# Designing a nanobody against an Asp23/Gls24 family protein

A methionine on one of the target's helices offers a binder two things: a flexible, oily side chain to lean against and a backbone that can take a hydrogen bond. The target is an envelope stress response protein of the Asp23/Gls24 family from Erysipelotrichaceae, and the binder is a 114-residue nanobody. All structures and binding effects described here come from prediction, with nothing measured at the bench.

Target sequence: MAQDYVVLNEKNENGLIAINKTVFKSIAEISIDDIENAIRVPQARFTKPLTVKVDDNQLHITADIKVKYGANVAATCELVQNKIYENIVFMTGFKPADVTVNVIDFEI

Starting nanobody: QVQLVESGGGLVQAGGSLRLSCAASGSSIGSYYVGWYRQAPGKQRELVAAIVNDIPYLYADSVKGRFTLSRDNAKNTVYLQMNSLKPEDTAVYYCNVLRKGFYWGQGTQVTVSS

Co-folded model of the target and the binder:
Amino acid sequence: MAQDYVVLNEKNENGLIAINKTVFKSIAEISIDDIENAIRVPQARFTKPLTVKVDDNQLHITADIKVKYGANVAATCELVQNKIYENIVFMTGFKPADVTVNVIDFEI
Amino acid sequence: QVQLVESGGGLVQAGGSLRLSCAASGSSIGSYYVGWYRQAPGKQRELVAAIVNDIPYLYADSVKGRFTLSRDNAKNTVYLQMNSLKPEDTAVYYCNVLRKGFYWGQGTQVTVSS
Repeated sequence: MAQDYVVLNEKNENGLIAINKTVFKSIAEISIDDIENAIRVPQARFTKPLTVKVDDNQLHITADIKVKYGANVAATCELVQNKIYENIVFMTGFKPADVTVNVIDFEI
Repeated sequence: QVQLVESGGGLVQAGGSLRLSCAASGSSIGSYYVGWYRQAPGKQRELVAAIVNDIPYLYADSVKGRFTLSRDNAKNTVYLQMNSLKPEDTAVYYCNVLRKGFYWGQGTQVTVSS
């Protein structure tokens, strides 16, 4: 079931604590900006470089990035993936189900 | 480097209000995450409230409905408005900012008397 939010913790609460998926988009953007060789792709009308989906309270993140020409692509992707995951856990307490990083272009 | 200055703490009677400020300097644009934490004597530091960009997204249950986060991007400052203060809110309050790593301020003391 598709959702616009995740539910954090239902233990000991009379209501829900929910975090809108736009928060996770913002965290992912911040995370990419922290990786030296990764370049965030601007969102445009027909380009959605950062996708956040929530299905059955499972958080799925896909990030399309550019990599600086000459950088180690695999290492950069791994750094981005780990940073997104780690920051989401630290900032929200919620563990993403997966984080996918795609390289769509290189930047000179 | 990001330098953080918390201010606005002090002594207040129960039921009173304070507004804490976390001012950032030395960073380029886009301090995007700010978390307010507090630490009472002999206790672990705990998250109180958090904001990403302009969206407050998390409040501790103990402060929900009483504390409000806001942001003034022109002043590069995040505010924590604390209303209906209780003695249990007595602690040192710290701001935490994510910008190429996490940075902590030195803290501001809040003391709520009966």

Numbering runs sequentially along each chain, without an antibody scheme. The methionine is target Met91, initially touched by binder Tyr33 in CDR1 and Tyr57 in CDR2. Also in CDR2, Val52 rests against target Ser26 and Asn53 hydrogen-bonds to it. In CDR3, Leu98 meets target Ile30 and Phe102 meets target Phe90.

Each design makes one replacement in the baseline, the best binder so far.

## 1. Tyr57Trp

The predicted effect of Tyr57Trp on binding is a large loss. Binder Tyr57 lies against target Ile19, Val23 and Met91 and hydrogen-bonds to the Met91 backbone. Tryptophan is aromatic too, but it is bulkier and lacks the hydroxyl, and the binder can no longer be placed reliably.

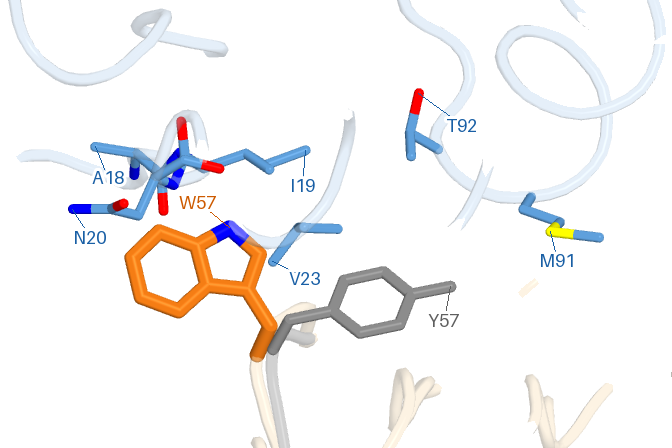
Tyr57Trp near target Ile19, Val23 and Met91, with the old side chain gray, the new one orange and target residues blue. These views use one predicted model apiece and draw its polar contacts as dashes; the text follows the consensus of the predictions, so the two can differ.

## 2. Phe102Leu

The computed affinity of Phe102Leu comes out far behind the baseline. The binder's Phe102 ring sits against target Phe90, whereas the leucine variant finds no dependable binding position. Losing that ring contact may matter at this stage.

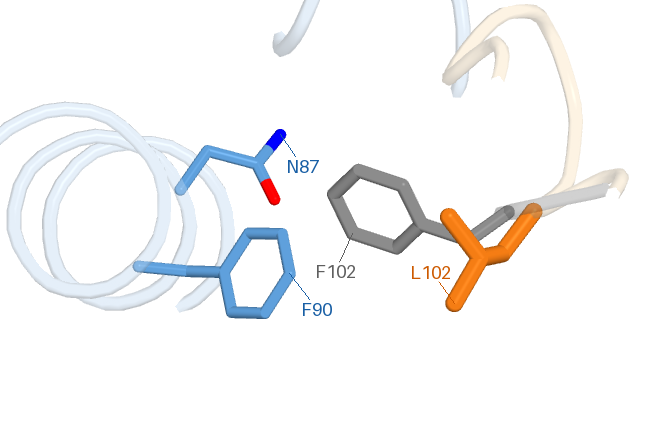
Phe102Leu, overlaid on the baseline pose, near target Asn87 and Phe90.

## 3. Tyr57Asn

The Tyr57Asn form is predicted to perform much worse than the baseline. Asparagine can hydrogen-bond, but it is probably too short and polar to cover target Ile19 and Val23 while reaching the Met91 backbone. No convincing complex emerges.

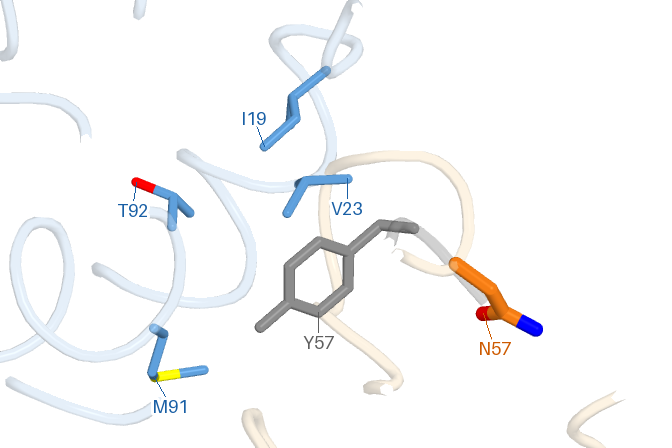
Tyr57Asn, overlaid on the baseline pose, near target Ile19, Val23 and Met91.

## 4. Lys100Thr

With Lys100Thr, expected affinity drops sharply. Binder Lys100, in CDR3, only grazes target Asp34, yet with threonine the binder's placement becomes uncertain. The positive charge may help near an acidic residue, but so light a contact does not explain the size of the loss.

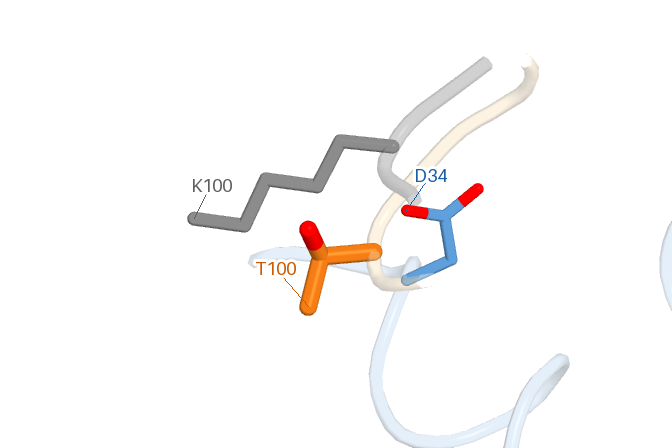
Lys100Thr near target Asp34.

## 5. Tyr57Glu

The Tyr57Glu binder is modelled to bind far more weakly than the baseline, with no trustworthy pose. Glutamate would bring a charge to the nonpolar patch of target Ile19, Val23 and Met91. When ionized, it also cannot donate a hydrogen bond as tyrosine's hydroxyl can.

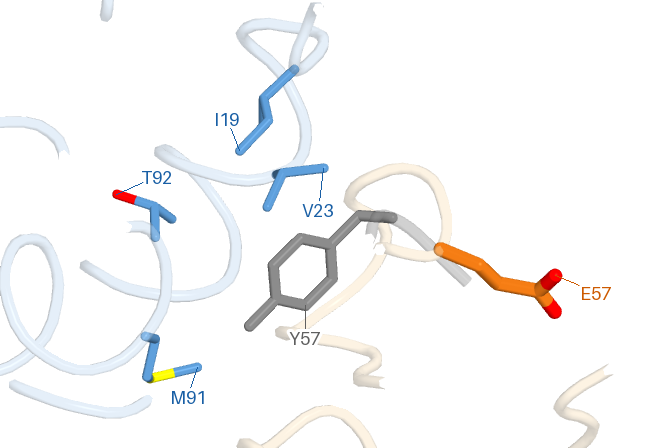
Tyr57Glu, overlaid on the baseline pose, near target Ile19, Val23 and Met91.

## 6. Phe102Trp

The prediction for Phe102Trp is a gain in binding. Phenylalanine touches only target Phe90, while tryptophan keeps that contact and extends to Met91. The broader ring system plausibly buries more of this nonpolar surface. Trp102 joins the baseline.

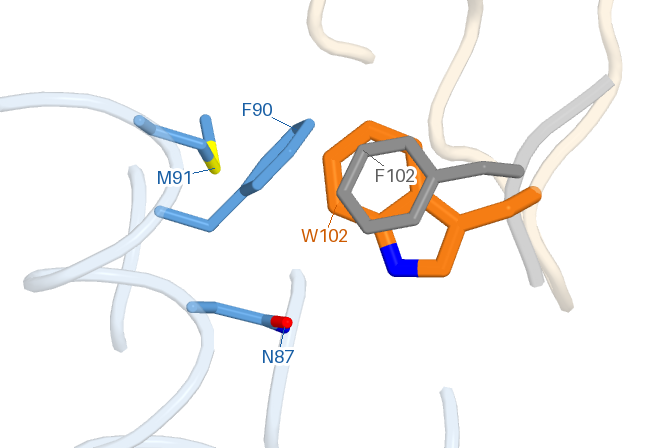
Phe102Trp near target Asn87, Phe90 and Met91.

## 7. Val52Ile

In predicted affinity, Val52Ile comes out ahead. In the current baseline, binder Val52 touches target Val23 and Ser26. Isoleucine, one carbon larger, keeps Ser26 and trades Val23 for Ile27 and Ile30, suggesting a snugger fit along the helix. Ile52 is carried forward alongside Trp102.

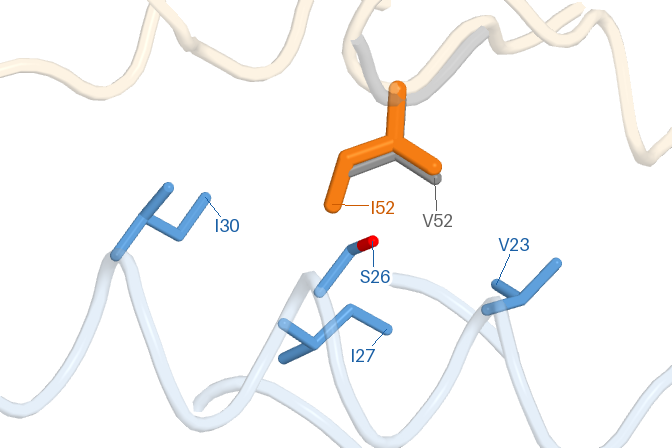
Val52Ile near target Val23, Ser26, Ile27 and Ile30.

## 8. Tyr57Asn

On this newer baseline, Tyr57Asn again performs far worse in the prediction. Tyrosine here covers target Ile19 and Val23 and bonds to the Met91 backbone, while asparagine leaves the complex unresolved. Ile52 and Trp102 apparently cannot compensate.

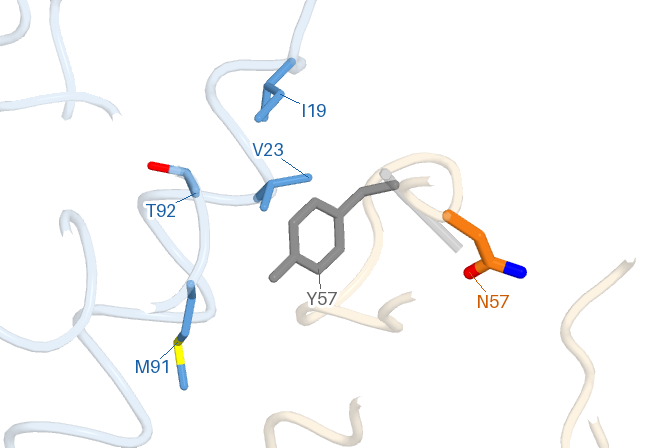
Tyr57Asn, overlaid on the newer baseline pose, near target Ile19, Val23 and Met91.

## 9. Leu98Tyr

With Leu98Tyr, computed affinity goes up. Binder Leu98 contacts target Ile30 and Met91. Tyrosine keeps both, adds Asp34 and Asn87, and hydrogen-bonds to Asp34. A ring tipped with a hydroxyl seems well suited to this boundary between oily and polar surface.

Elsewhere, binder Tyr32 settles against target Ile30, and the backbone of binder Gly101 gives up its hydrogen bond to Asp34. Tyr98 enters the baseline.

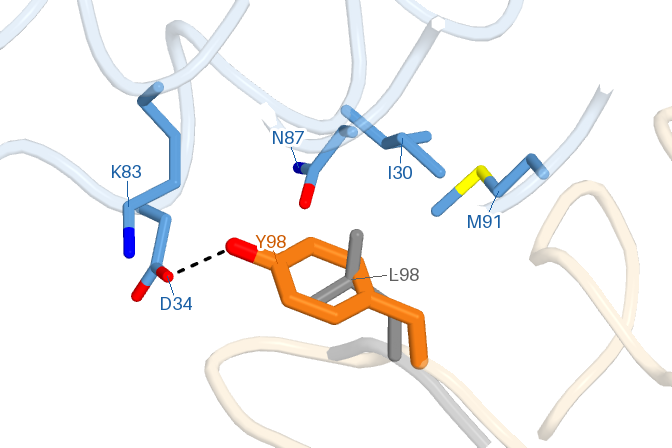
Leu98Tyr near target Ile30, Asp34, Asn87 and Met91.

## 10. Tyr98His

The Tyr98His binder is expected to bind more weakly than the baseline. Histidine retains the contact with target Ile30 and the hydrogen bond to Asp34, but no longer presses against Asp34, Asn87 or Met91. New hydrogen bonds, from binder Asp61 to target Asn12 and binder Lys100 to the target Asp33 backbone, do not make up the difference. Tyrosine's wider coverage probably matters.

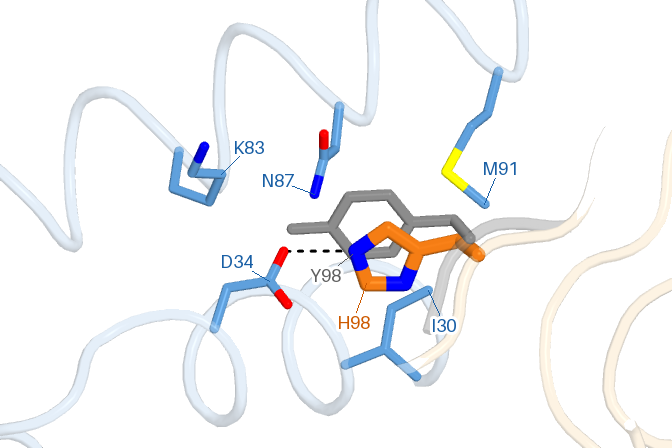
Tyr98His near target Ile30, Asp34, Asn87 and Met91.

## 11. Gly101Phe

The modelled result of Gly101Phe is a loss. Binder Gly101 just brushes target Asp34, and phenylalanine makes no lasting contact with the target. Glycine permits backbone shapes that other residues resist, so CDR3 may need that freedom.

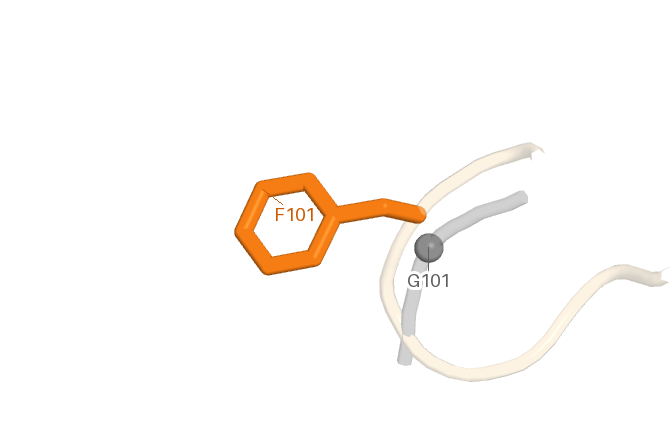
Gly101Phe, with no target residue close enough to be drawn.

## 12. Tyr98Asp

The predicted affinity of Tyr98Asp falls behind the baseline. Aspartate still touches target Ile30 and Met91 and hydrogen-bonds to Asn87, and the binder's Gly101 backbone regains its bond to Asp34. However, a negative charge now sits beside target Asp34, where tyrosine made a hydrogen bond. Repulsion probably adds to the cost of losing the ring.

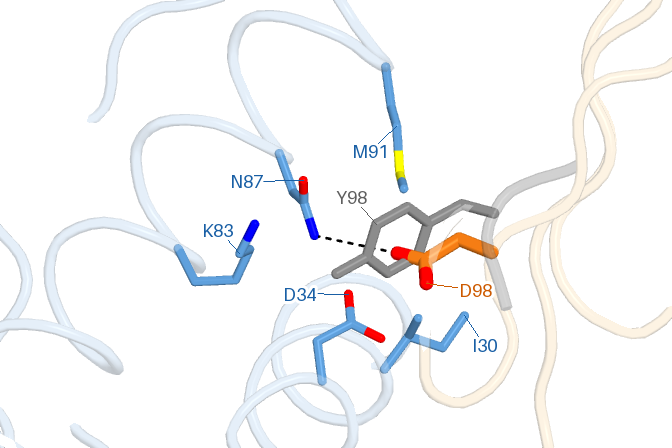
Tyr98Asp near target Ile30, Asp34, Asn87 and Met91.

## 13. Ile55Val

Ile55Val is computed to perform on a par with the baseline. Binder Ile55, in CDR2, only skims target Thr22, and the shorter valine has no consistent contact. This peripheral position seems to contribute little, and the baseline keeps Ile55.

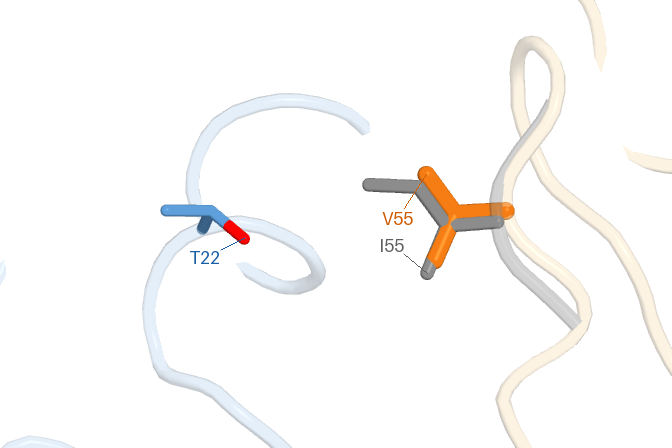
Ile55Val near target Thr22.

## 14. Trp102Asn

With Trp102Asn, expected affinity stays about level. Tryptophan lies against target Phe90 and Met91, while asparagine hardly reaches Phe90. Binder Asn96 now contacts Phe90, which may partly compensate.

Given designs 2 and 6, this is surprising. Perhaps position 102 matters less once Ile52 and Tyr98 are present, though the contacts do not settle this. Trp102 stays in the baseline.

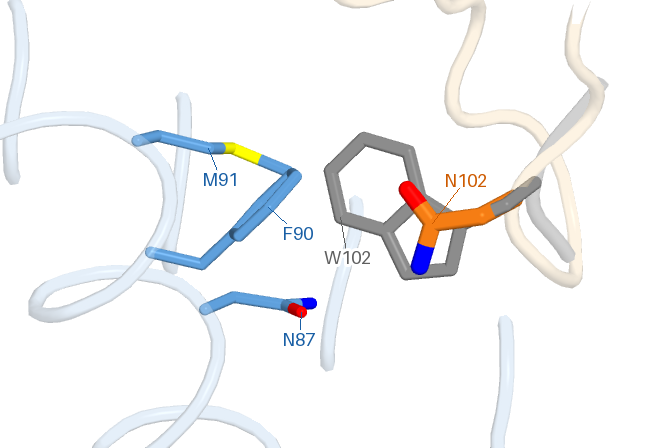
Trp102Asn near target Asn87, Phe90 and Met91.

## 15. Tyr98Val

The Tyr98Val binder is predicted to bind less strongly than the baseline. Valine keeps only target Met91 among tyrosine's partners, and binder Tyr32 loses target Ile30. Binder Ile52 picks up target Val23 and the Gly101 backbone bonds to Asp34 again, but a short, nonpolar side chain apparently leaves too much of the site uncovered.

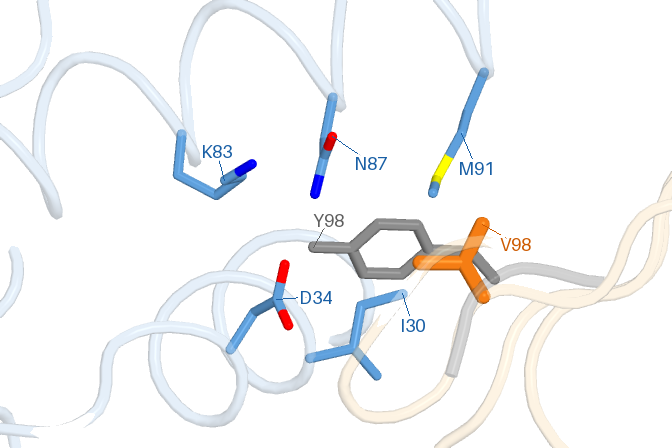
Tyr98Val near target Ile30, Asp34, Asn87 and Met91.

## 16. Gly101Leu

The computed effect of Gly101Leu is a large loss. Glycine's faint contact with target Asp34 disappears, and leucine finds no stable partner. This again suggests that the loop prefers glycine, although the contacts do not explain why leucine fares worse than phenylalanine.

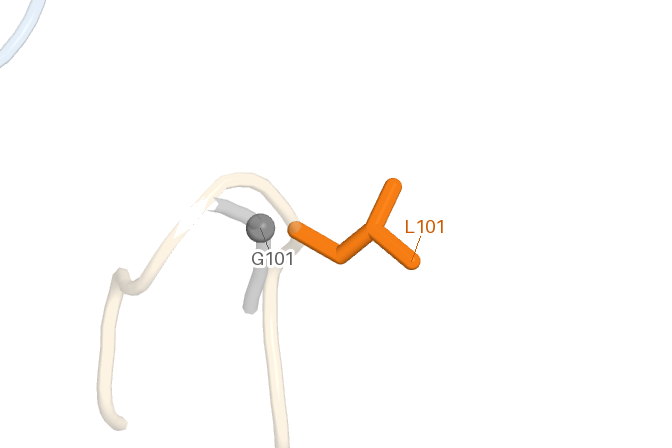
Gly101Leu, with no target residue close enough to be drawn.

## 17. Ile52Thr

In modelled affinity, Ile52Thr comes out far behind. Binder Ile52 rests on target Ser26 and Ile27, whereas threonine touches only Val23. Threonine branches like valine and isoleucine but carries a hydroxyl, so the order across all three suggests that nonpolar bulk is what counts.

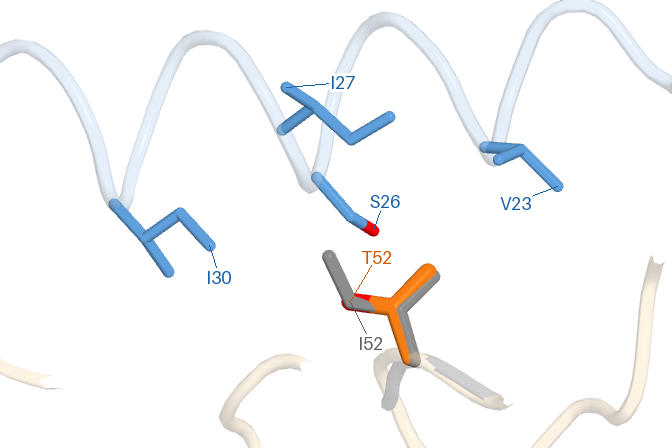
Ile52Thr near target Val23, Ser26, Ile27 and Ile30.

## 18. Tyr57Gln

The Tyr57Gln form is expected to perform much worse than the baseline, and its position on the target is unclear. Glutamine is neutral and reaches farther than asparagine, but has no ring to lay across target Ile19, Val23 and Met91. Since tryptophan also fares poorly, the site seems to need tyrosine's particular shape together with its bond to the Met91 backbone.

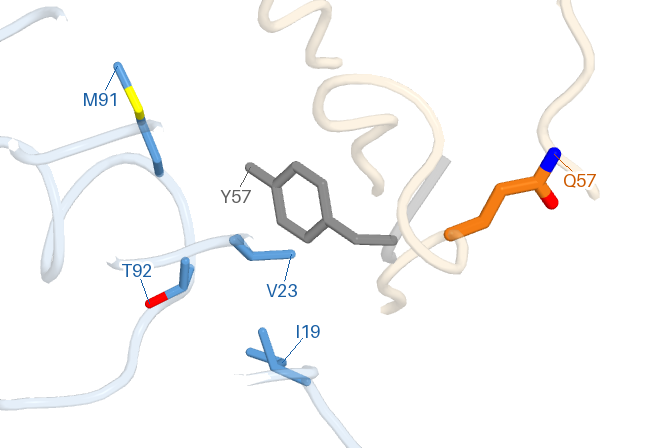
Tyr57Gln near target Ile19, Val23 and Met91.

## The final design

The best binder overall is design 9, carrying Val52Ile, Leu98Tyr and Phe102Trp. It is predicted to bind far better than the starting nanobody, and its interface is modelled with confidence.

Final nanobody: QVQLVESGGGLVQAGGSLRLSCAASGSSIGSYYVGWYRQAPGKQRELVAAIINDIPYLYADSVKGRFTLSRDNAKNTVYLQMNSLKPEDTAVYYCNVYRKGWYWGQGTQVTVSS

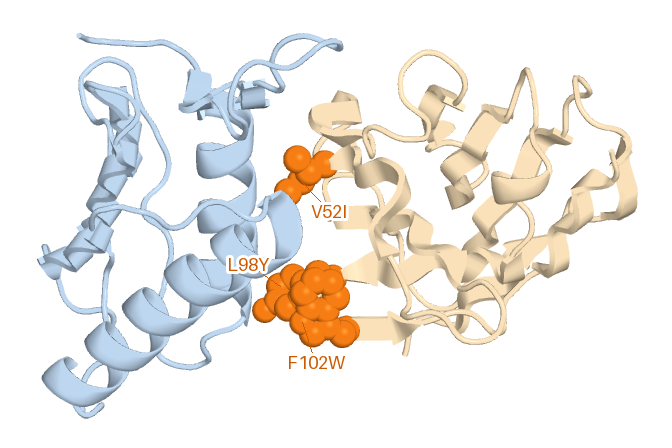
The final complex, with the target pale blue, the binder pale orange and the side chains that differ from the start as orange spheres.

## What this target wants from a binder

The predictions favor covering the target's nonpolar helical surface with side chains that also satisfy nearby polar groups. Two binder tyrosines do this. Tyr57 spans target Ile19, Val23 and Met91 and bonds to the Met91 backbone. Tyr98 spans target Ile30, Asn87 and Met91 and bonds to Asp34.

Binder position 52 does best with a branched, nonpolar isoleucine against target Ser26 and Ile27. Tryptophan at 102 covers target Phe90 and Met91, though asparagine does about as well in the final background. Binder Tyr32, Tyr33, framework Tyr37 and Asn53 complete the interface, meeting target Ile30, Met91, Phe90 and Ser26 respectively, but their preferences are untested.

The predictions argue against replacing Tyr57, shrinking Tyr98, placing a negative charge beside target Asp34, or putting a small polar residue at 52. They also favor keeping binder Lys100 and avoiding bulky side chains at Gly101, even though both positions touch the target only lightly.